The target is bovine NPC intracellular cholesterol transporter 2.

Target sequence: EPVKFKDCGSWVGVIKEVNVSPCPTQPCKLHRGQSYSVNVTFTSNTQSQSSKAVVHGIVMGIPVPFPIPESDGCKSGIRCPIEKDKTYNYVNKLPVKNEYPSIKVVVEWELTDDKNQRFFCWQIPIEVEA

Starting antibody Fv, with heavy (HC) and light (LC) chains each numbered sequentially: VH: QVQLQESGPGLVKPSETLSLTCTVSGFSSGVYFYHWVRQAPGKGLEWLGVIITKGATSYNTPFTSRLTISVDTSKNQFSLKLSSVTAADTAVYYCARTTYSNETHWGQGTLVTVSS VL: EIVLTQSPDFQSVTPKEKVTITCRASQSVFEFLHWYQQKPDQSPKLLIKHANELVSGIPSRFSGSGSGTDFTLTINSLEAEDAATYYCQQTMDNPITFGQGTKLEIK

Folding the sequences together gives this model.
């Protein structure tokens, strides 16, 4: 589903849409042991040979690294090199591990170019449940 | 019941290091967020920083060069060191502990005066 | 840094009346907005967490509402013991910040 998100600094790109599935209502209620689909539609404002994704969970102001299956954006539905003024679909998964506590947290997801500039940065609140 | 108590000197000379310890008592196991917050006389609350049980920290930007927060889980204590203090650092200092679900406990606060 | 602006700064109120305090965030904090009460010479006391969740042991006359950037703390039927300074706090982003405070006095 399309989700309402906060842009945290998409300096060399423009986010068109963020999809998280399943998320029938926000805040997304994510169950431990399940993996959730993420699709980000964005337009690049720059050329880049590569792209890298980093995800954090923000808890009480602390960004905690959140592992994702693939950190290479060029292996995540984006054909590299990335071209200026082209629209791409970034696709990945958000795995929710069984050992995670039940909490309300903010997921921050960024994708950077080969100069470490952000194609996109977005944040959504989630609630981790059993 | 969980209780927090600040301890340390109430008077610190300018340019020296302010050092405080917060002792957590009561039944307390798991992962917690340990905060330091201060309040200058007649002023509002200012968050200084946080450390989690595993040692990761986050500091308020103006303090990153002179603030250190540490935790010793074997002693149920966490600490604040603020170097190069001035009169502007005079405040009541509070320690606080939060859980992932924002269950929160505060210490009673301790006044630290920076004066020569 | 997310700035929280409270309104009003000060309010003098008659017991039994309804009191409303607002908090506006400079950018969205989603539901990560909390309300504290602080009486003179005491530590802050958490009243409401996550915008609208009443903390155990806090009287039901306190309630919170809002999301995103605009939040309200309501005291239905004010009691004399509610004279205090009230702060909103956001935990969305580093640094954690507080509003400037709203002082309530009893007429």
């Amino acid at each position: 589903e399309p989700v309402k998100f906060k842009d945290c600094g998409s300096w060399v790109g423009v986010i068109k849409e963020v999809n998280v599935s399943p998320c029938p209502t926000q805040p997304c209620k994510l169950h431990r042991g399940q993996s959730y689909s993420v699709n980000v539609t964005f337009t690049s404002n720059t050329q880049s040979q590569s792209s890298k994704a980093v995800v954090h969970g923000i808890v009480m102001g602390i960004p905690v690294p959140f592992p994702i299956p693939e950190s290479d954006g060029c292996k995540s539905g984006i054909r590299c090199p990335i071209e200026k003024d082209k629209t791409y679909n970034y696709v990945n998964k958000l795995p929710v591990k069984n050992e995670y506590p039940s909490i309300k947290v903010v997921v921050e997801w960024e994708l950077t170019d080969d100069k470490n500039q952000r194609f996109f940065c977005w944040q959504i609140p989630i609630e981790v449940e059993a | 019941q969980v209780q927090l108590q600040e301890s340390g000197p109430g008077l610190v000379k300018p340019s020296e290091t302010l050092s405080l310890t917060c002792t957590v008592s009561g039944f307390s196991s798991g992962v917690y967020f340990y905060h330091w917050v201060r309040q200058a006389p007649g002023k509002g609350l200012e968050w200084l920083g946080v450390i989690i049980t595993k040692g990761a920290t986050s500091y308020n930007t103006p303090f990153t060069s002179r603030l250190t927060i540490s935790v010793d889980t074997s002693k149920n204590q966490f600490s604040l060191k603020l170097s190069s203090v001035t009169a502007a650092d005079t405040a009541v200092y509070y320690c606080a502990r939060t859980t992932y679900s924002n269950e929160t406990h505060w210490g009673q606060g301790t006044l630290v005066t920076v004066s020569s | 840094e997310i700035v929280l602006t409270q309104s009003p700064d000060f309010q003098s109120v008659t017991p039994k009346e309804k009191v409303t305090i607002t908090c506006r965030a400079s950018q969205s904090v989603f539901e990560f907005l909390h309300w504290y009460q602080q009486k003179p010479d005491q530590s802050p006391k958490l009243l409401i967490k996550h915008a609208n969740e009443l903390v155990s042991g806090i009287p039901s006359r306190f309630s919170g509402s809002g999301s995103g950037t605009d939040f309200t703390l309501t005291i239905n039927s004010l009691e004399a013991e509610d004279a205090a300074t009230y702060y909103c706090q956001q935990t969305m982003d580093n640094p954690i910040t507080f509003g400037q405070g709203t002082k309530l006095e009893i007429k």

All structures and binding effects described here come from computation, and none has been measured.

The first candidate carries HC Y100M and is more likely to bind, by the model, than the starting design. In CDR-H3, the tyrosine lies against target V59, P101 and I103, while methionine keeps only V59 and I103. A flexible, nonpolar side chain may suit these aliphatic residues, but the contacts do not clearly explain the gain. This candidate becomes the reference, the design on which further edits are made and judged.

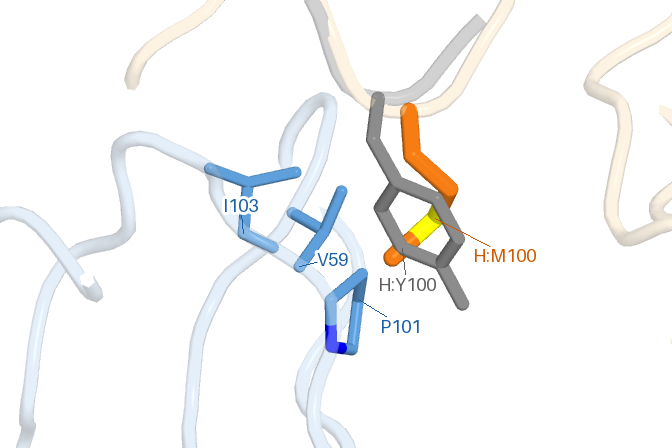
HC Y100M beside target V59, P101 and I103, with the old side chain in gray, the new one in orange and target residues in blue. These views use one predicted model apiece and draw its polar contacts as dashes; the text counts only contacts that most of the models share.

LC N94S, in CDR-L3, is predicted to be harmless but brings no gain. Asparagine rests against target G61, which the shorter serine only grazes. That contact seems to contribute little, and the reference keeps its asparagine.

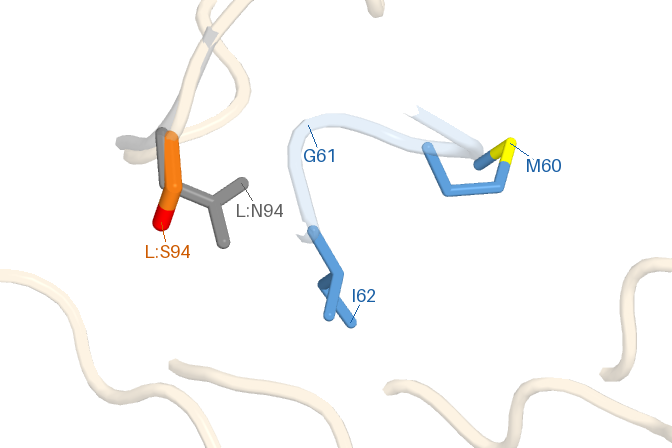
LC N94S near target M60, G61 and I62.

The next candidate combines LC Q27E, F32W, H50Q and E53D, which together are expected to hurt. LC E27 turns a hydrogen bond with target K6 into a salt bridge, and LC W32 adds target P125 to the phenylalanine's contacts. In CDR-L2, however, LC Q50 scarcely reaches target K104, where histidine made contact, and the shorter LC D53 loses the salt bridge to that lysine. A looser hold on target K104 is a plausible cause, though no edit is tested alone. None is kept.

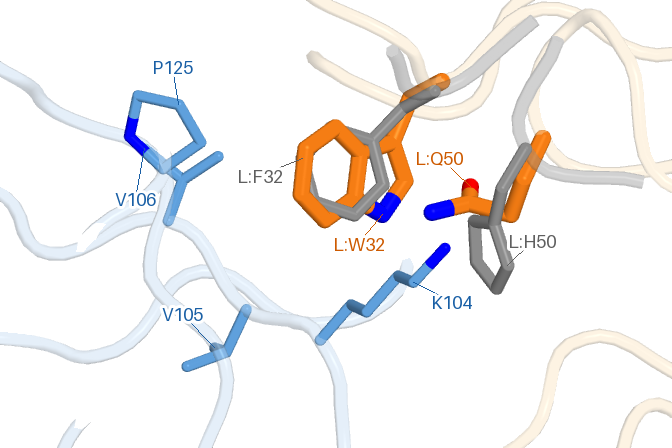
LC F32W and H50Q with target K104, V105, V106 and P125.

With LC N94R, the model finds binding about as likely as before. Arginine exchanges the asparagine's contact with target G61 for one with target P63, apparently an even trade. The reference stays as it is.

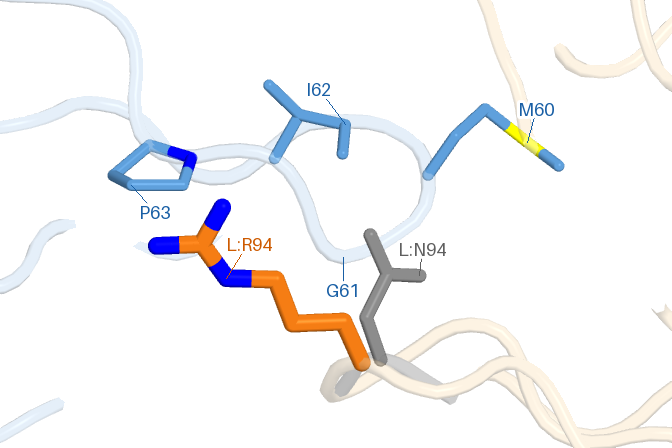
LC N94R alongside target M60, G61, I62 and P63.

HC I52D, A56R and N102M are then combined with LC N94R, and the set is predicted to be helpful. In CDR-H2, HC D52 settles against target I62, which isoleucine only brushes in the reference, and HC R56 reaches target I62 and V64, where alanine has no lasting contact. HC M102 makes fuller contact with target M60 than asparagine does. LC R94 now touches target G61 and P63 and forms a salt bridge with target E108.

Longer side chains plausibly cover more of this hydrophobic stretch of the target. LC N94R alone makes no difference, so the HC edits appear necessary, but their shares cannot be separated. All four edits enter the reference.

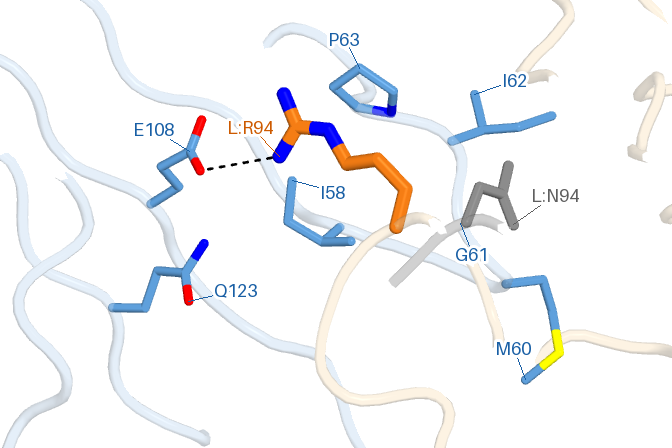
LC N94R with surrounding target residues, including G61, P63 and E108.

A candidate with HC Y32N, D52R and R56P plus LC I96L is less likely to bind, by the model. HC position 32 makes no stable contact with either side chain. HC R52 and P56 only skim target I62, on which their predecessors rest, and HC S58 loses its hydrogen bond to the backbone of target G61. LC L96 keeps target M60 but lets go of G61. The weakened CDR-H2 contacts may account for the decline, and the set is dropped.

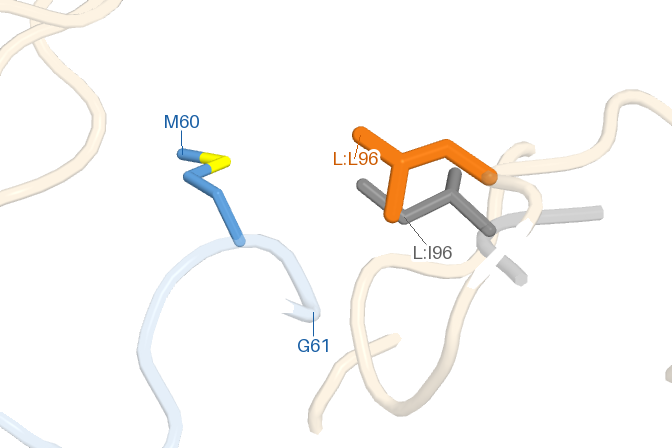
LC I96L next to target M60 and G61.

HC R56L on its own is expected to neither help nor hurt. Leucine retains the contact with target I62 and gives up target V64. This suggests that a positive charge is not required here and that a nonpolar side chain can serve as well. Arginine remains in the reference.

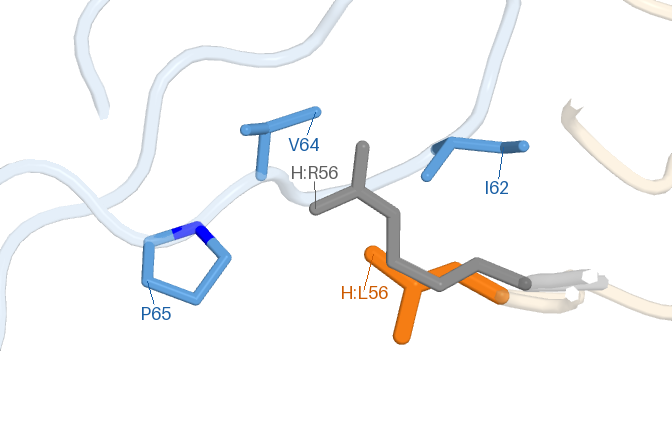
HC R56L with target I62, V64 and P65.

Combining HC V50I with LC F30V, R94W and I96F is predicted to be very harmful. HC I50 loses the valine's contact with target I62, and LC V30 keeps target P125 but no longer reaches K4 or F5. LC W94 gains a hydrogen bond to the backbone of target M60 while forfeiting the salt bridge with target E108, and LC F96 touches target M60 without G61. Two new aromatic rings may crowd this target loop just as a useful ring leaves CDR-L1, although the blame cannot be assigned to one edit. The reference is unchanged.

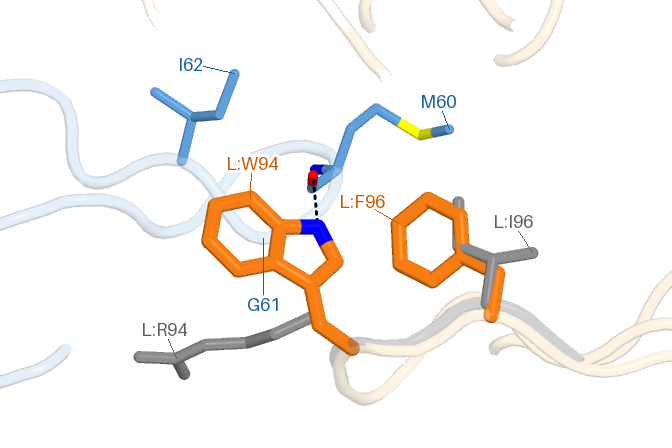
LC R94W and I96F near target M60, G61 and I62, with the old binder laid onto the new pose.

HC F33I and M102Y, together with LC M92W and R94A, are expected to hurt. HC I33 holds target V59 and M60 but loses I62, while HC Y102 stays on target M60. LC W92 extends the methionine's contacts to target I124 and P125, whereas LC A94 gives up target P63 and the salt bridge to E108. The losses may outweigh the tryptophan's added coverage, or its bulk may itself be a burden. These edits are set aside.

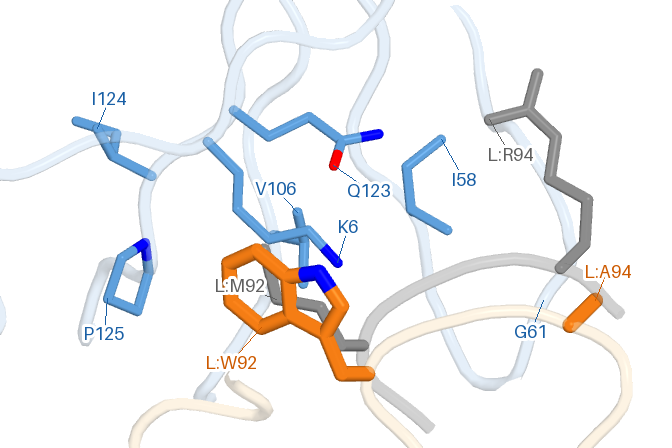
LC M92W and R94A among target residues including K6, G61, V106 and Q123.

LC I96T leaves the modelled likelihood of binding about the same. Isoleucine sits against target M60 and G61, and the smaller threonine makes only glancing contact with them. Close packing from this position appears dispensable, but with no gain the reference retains isoleucine.

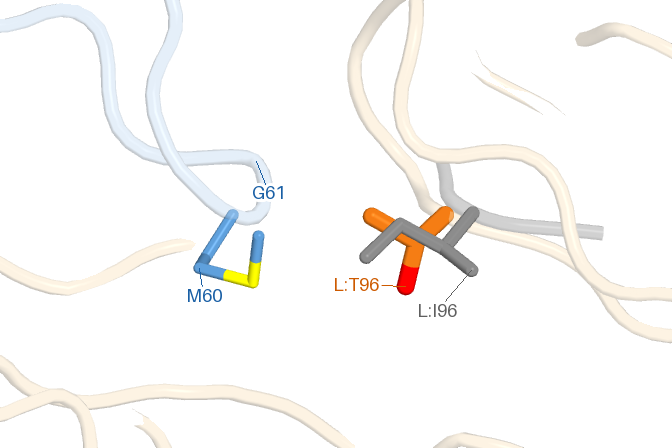
LC I96T beside target M60 and G61.

HC M100Y restores the starting tyrosine and is predicted to be harmless. Both side chains now touch target V59, P101 and I103. Methionine stays in the reference, yet its earlier advantage does not show here, which suggests that an edit's value can depend on the residues around it.

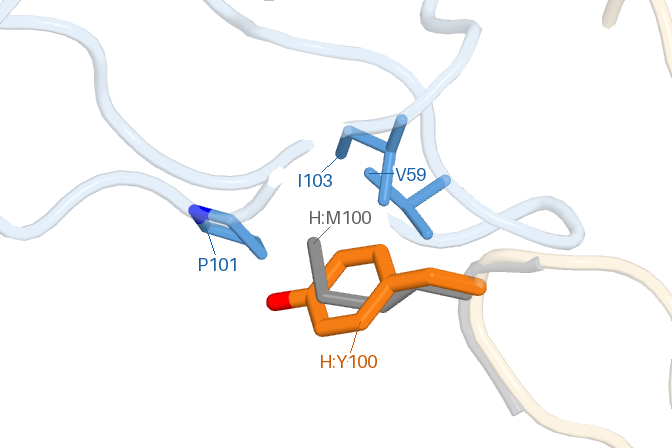
HC M100Y with target V59, P101 and I103.

The next candidate carries LC M92A, an edit that is expected to help. Methionine contacts target K6, V106 and Q123, whereas alanine only brushes target I58 and V106. Meanwhile, LC F30 gains contact with target K6 and V106, and the backbone of LC S28 recovers a hydrogen bond to that lysine, although LC D93 loses its salt bridge to it. Removing bulk from CDR-L3 may let CDR-L1 fit the target better, so a side chain's own contacts can be a poor guide to its worth. LC A92 joins the reference.

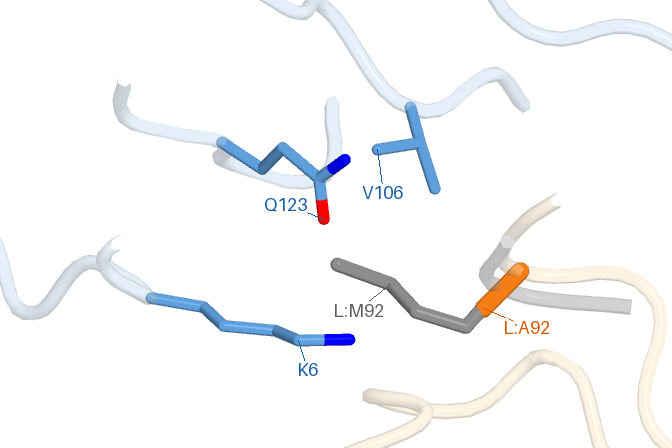
LC M92A near target K6, V106 and Q123.

With HC M100Y and M102F plus LC F30T and F32W, the antibody is far less likely to bind, by the model. Both HC replacements keep their predecessors' contacts, and LC W32 adds target P125. LC F30, however, spans target K6, V106, Q123, I124 and P125, of which threonine retains only P125. The salt bridge from LC E53 to target K104 also disappears, though LC E31 forms one instead. Losing the ring at LC position 30 is a likely cause, but LC F32W could contribute too. Nothing is carried forward.

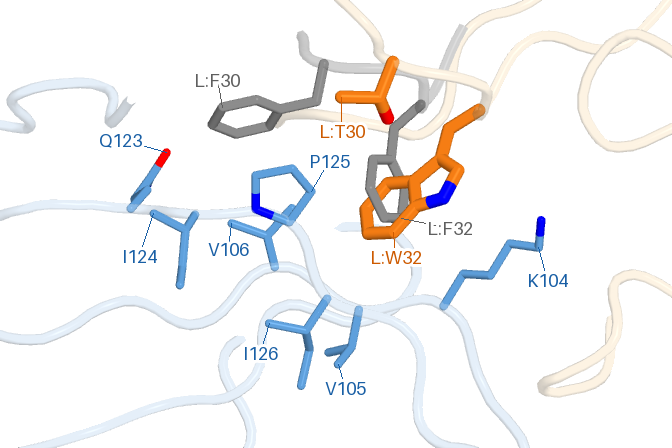
LC F32W and F30T with target K104 to V106 and Q123 to I126.

HC M102W is predicted to be neutral. Tryptophan lies against target M60 just as methionine does, so the site seems to have room for a larger hydrophobic side chain without rewarding it. The reference keeps methionine.

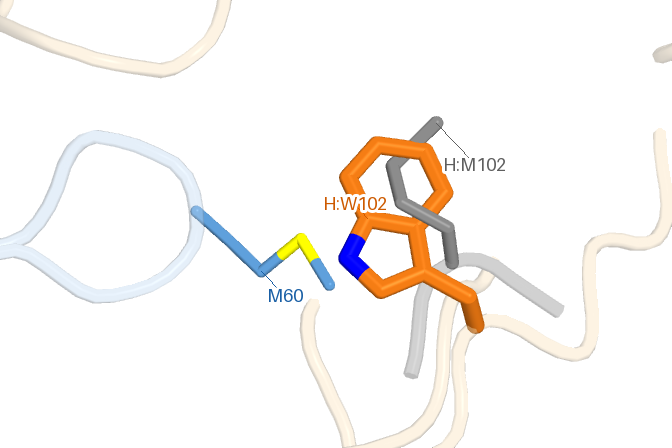
HC M102W next to target M60.

LC I96Y is expected to hurt badly. Tyrosine keeps the isoleucine's contacts with target M60 and G61 and adds hydrogen bonds to their backbone, but LC R94 loses target G61 and HC R56 loses target V64. Since the small threonine is tolerated here, and phenylalanine belongs to another very harmful set, the likely problem is a ring too large for the space. New hydrogen bonds need not compensate for a disturbed fit. Isoleucine stays.

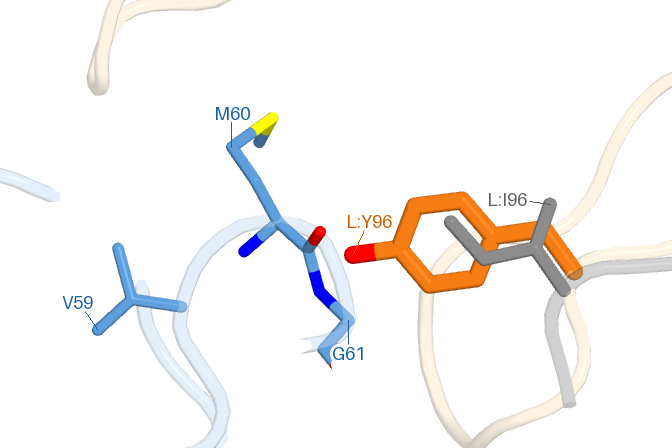
LC I96Y with target V59, M60 and G61.

For HC D52E, the model predicts little change. Glutamate preserves both the negative charge and the aspartate's contact with target I62, so the extra methylene seems to be accommodated. The reference continues with aspartate.

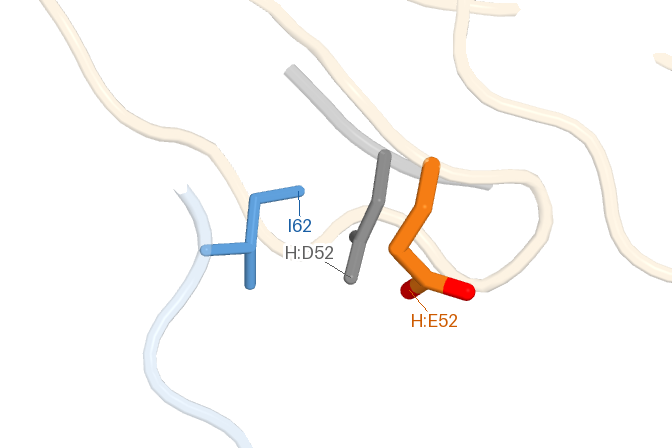
HC D52E beside target I62.

HC M100D is predicted to be harmless, with no benefit. Aspartate keeps target I103 but loses the methionine's contacts with target V59 and P101. That a short, charged residue does about as well suggests that this design depends little on the position. The edit is not adopted.

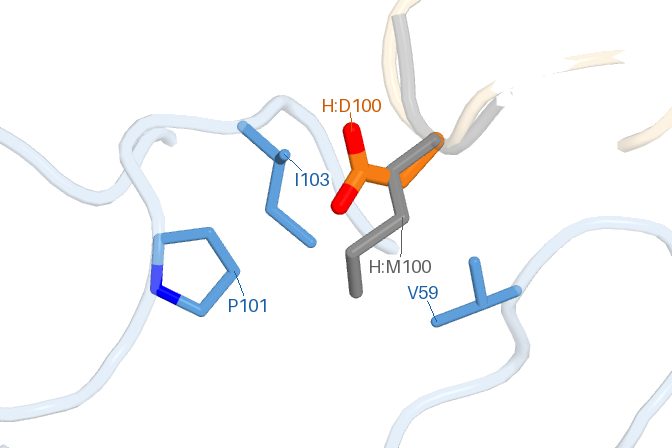
HC M100D near target V59, P101 and I103.

The best design overall is the reference carrying HC I52D, A56R, Y100M and N102M with LC M92A and N94R. By the model, it is far more likely to bind than the starting antibody, and its interface is predicted with confidence.

Final sequence: VH: QVQLQESGPGLVKPSETLSLTCTVSGFSSGVYFYHWVRQAPGKGLEWLGVIDTKGRTSYNTPFTSRLTISVDTSKNQFSLKLSSVTAADTAVYYCARTTMSMETHWGQGTLVTVSS VL: EIVLTQSPDFQSVTPKEKVTITCRASQSVFEFLHWYQQKPDQSPKLLIKHANELVSGIPSRFSGSGSGTDFTLTINSLEAEDAATYYCQQTADRPITFGQGTKLEIK

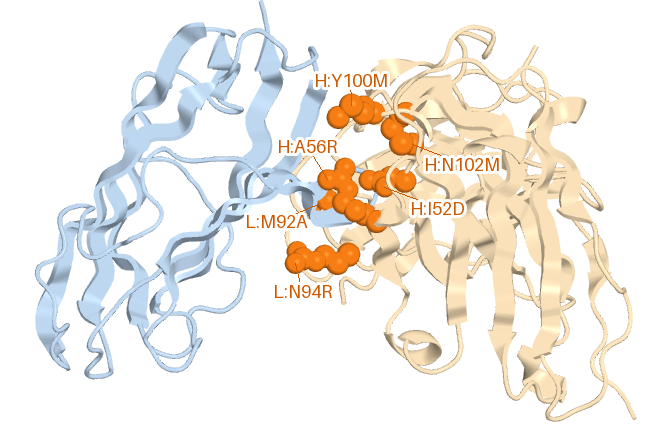
The whole final complex, with the target in pale blue, the binder in pale orange and side chains that differ from the start as orange spheres.

Against this target, the predictions favor a binder that covers the hydrophobic stretch from target V59 to V64. HC F33, V50, D52, R56 and M102 provide that cover with LC I96, while HC S58 hydrogen bonds to the backbone of target G61. HC position 56 accepts arginine or leucine, 102 methionine or tryptophan, and 52 either acidic residue, while HC position 100 is permissive in the later designs. LC R94 adds a salt bridge to target E108, though it shows no benefit alone.

Elsewhere, the predictions favor phenylalanines at LC positions 30 and 32, against the target strands around V106 and P125, with LC H50 and E53 holding target K104. That evidence comes from combined edits, as does the warning against shrinking LC F30 or shortening LC E53. The clearest single-edit lessons concern size in CDR-L3: the model prefers a small side chain such as alanine at LC position 92, and at LC position 96 it accepts isoleucine or threonine but strongly disfavors a bulky tyrosine.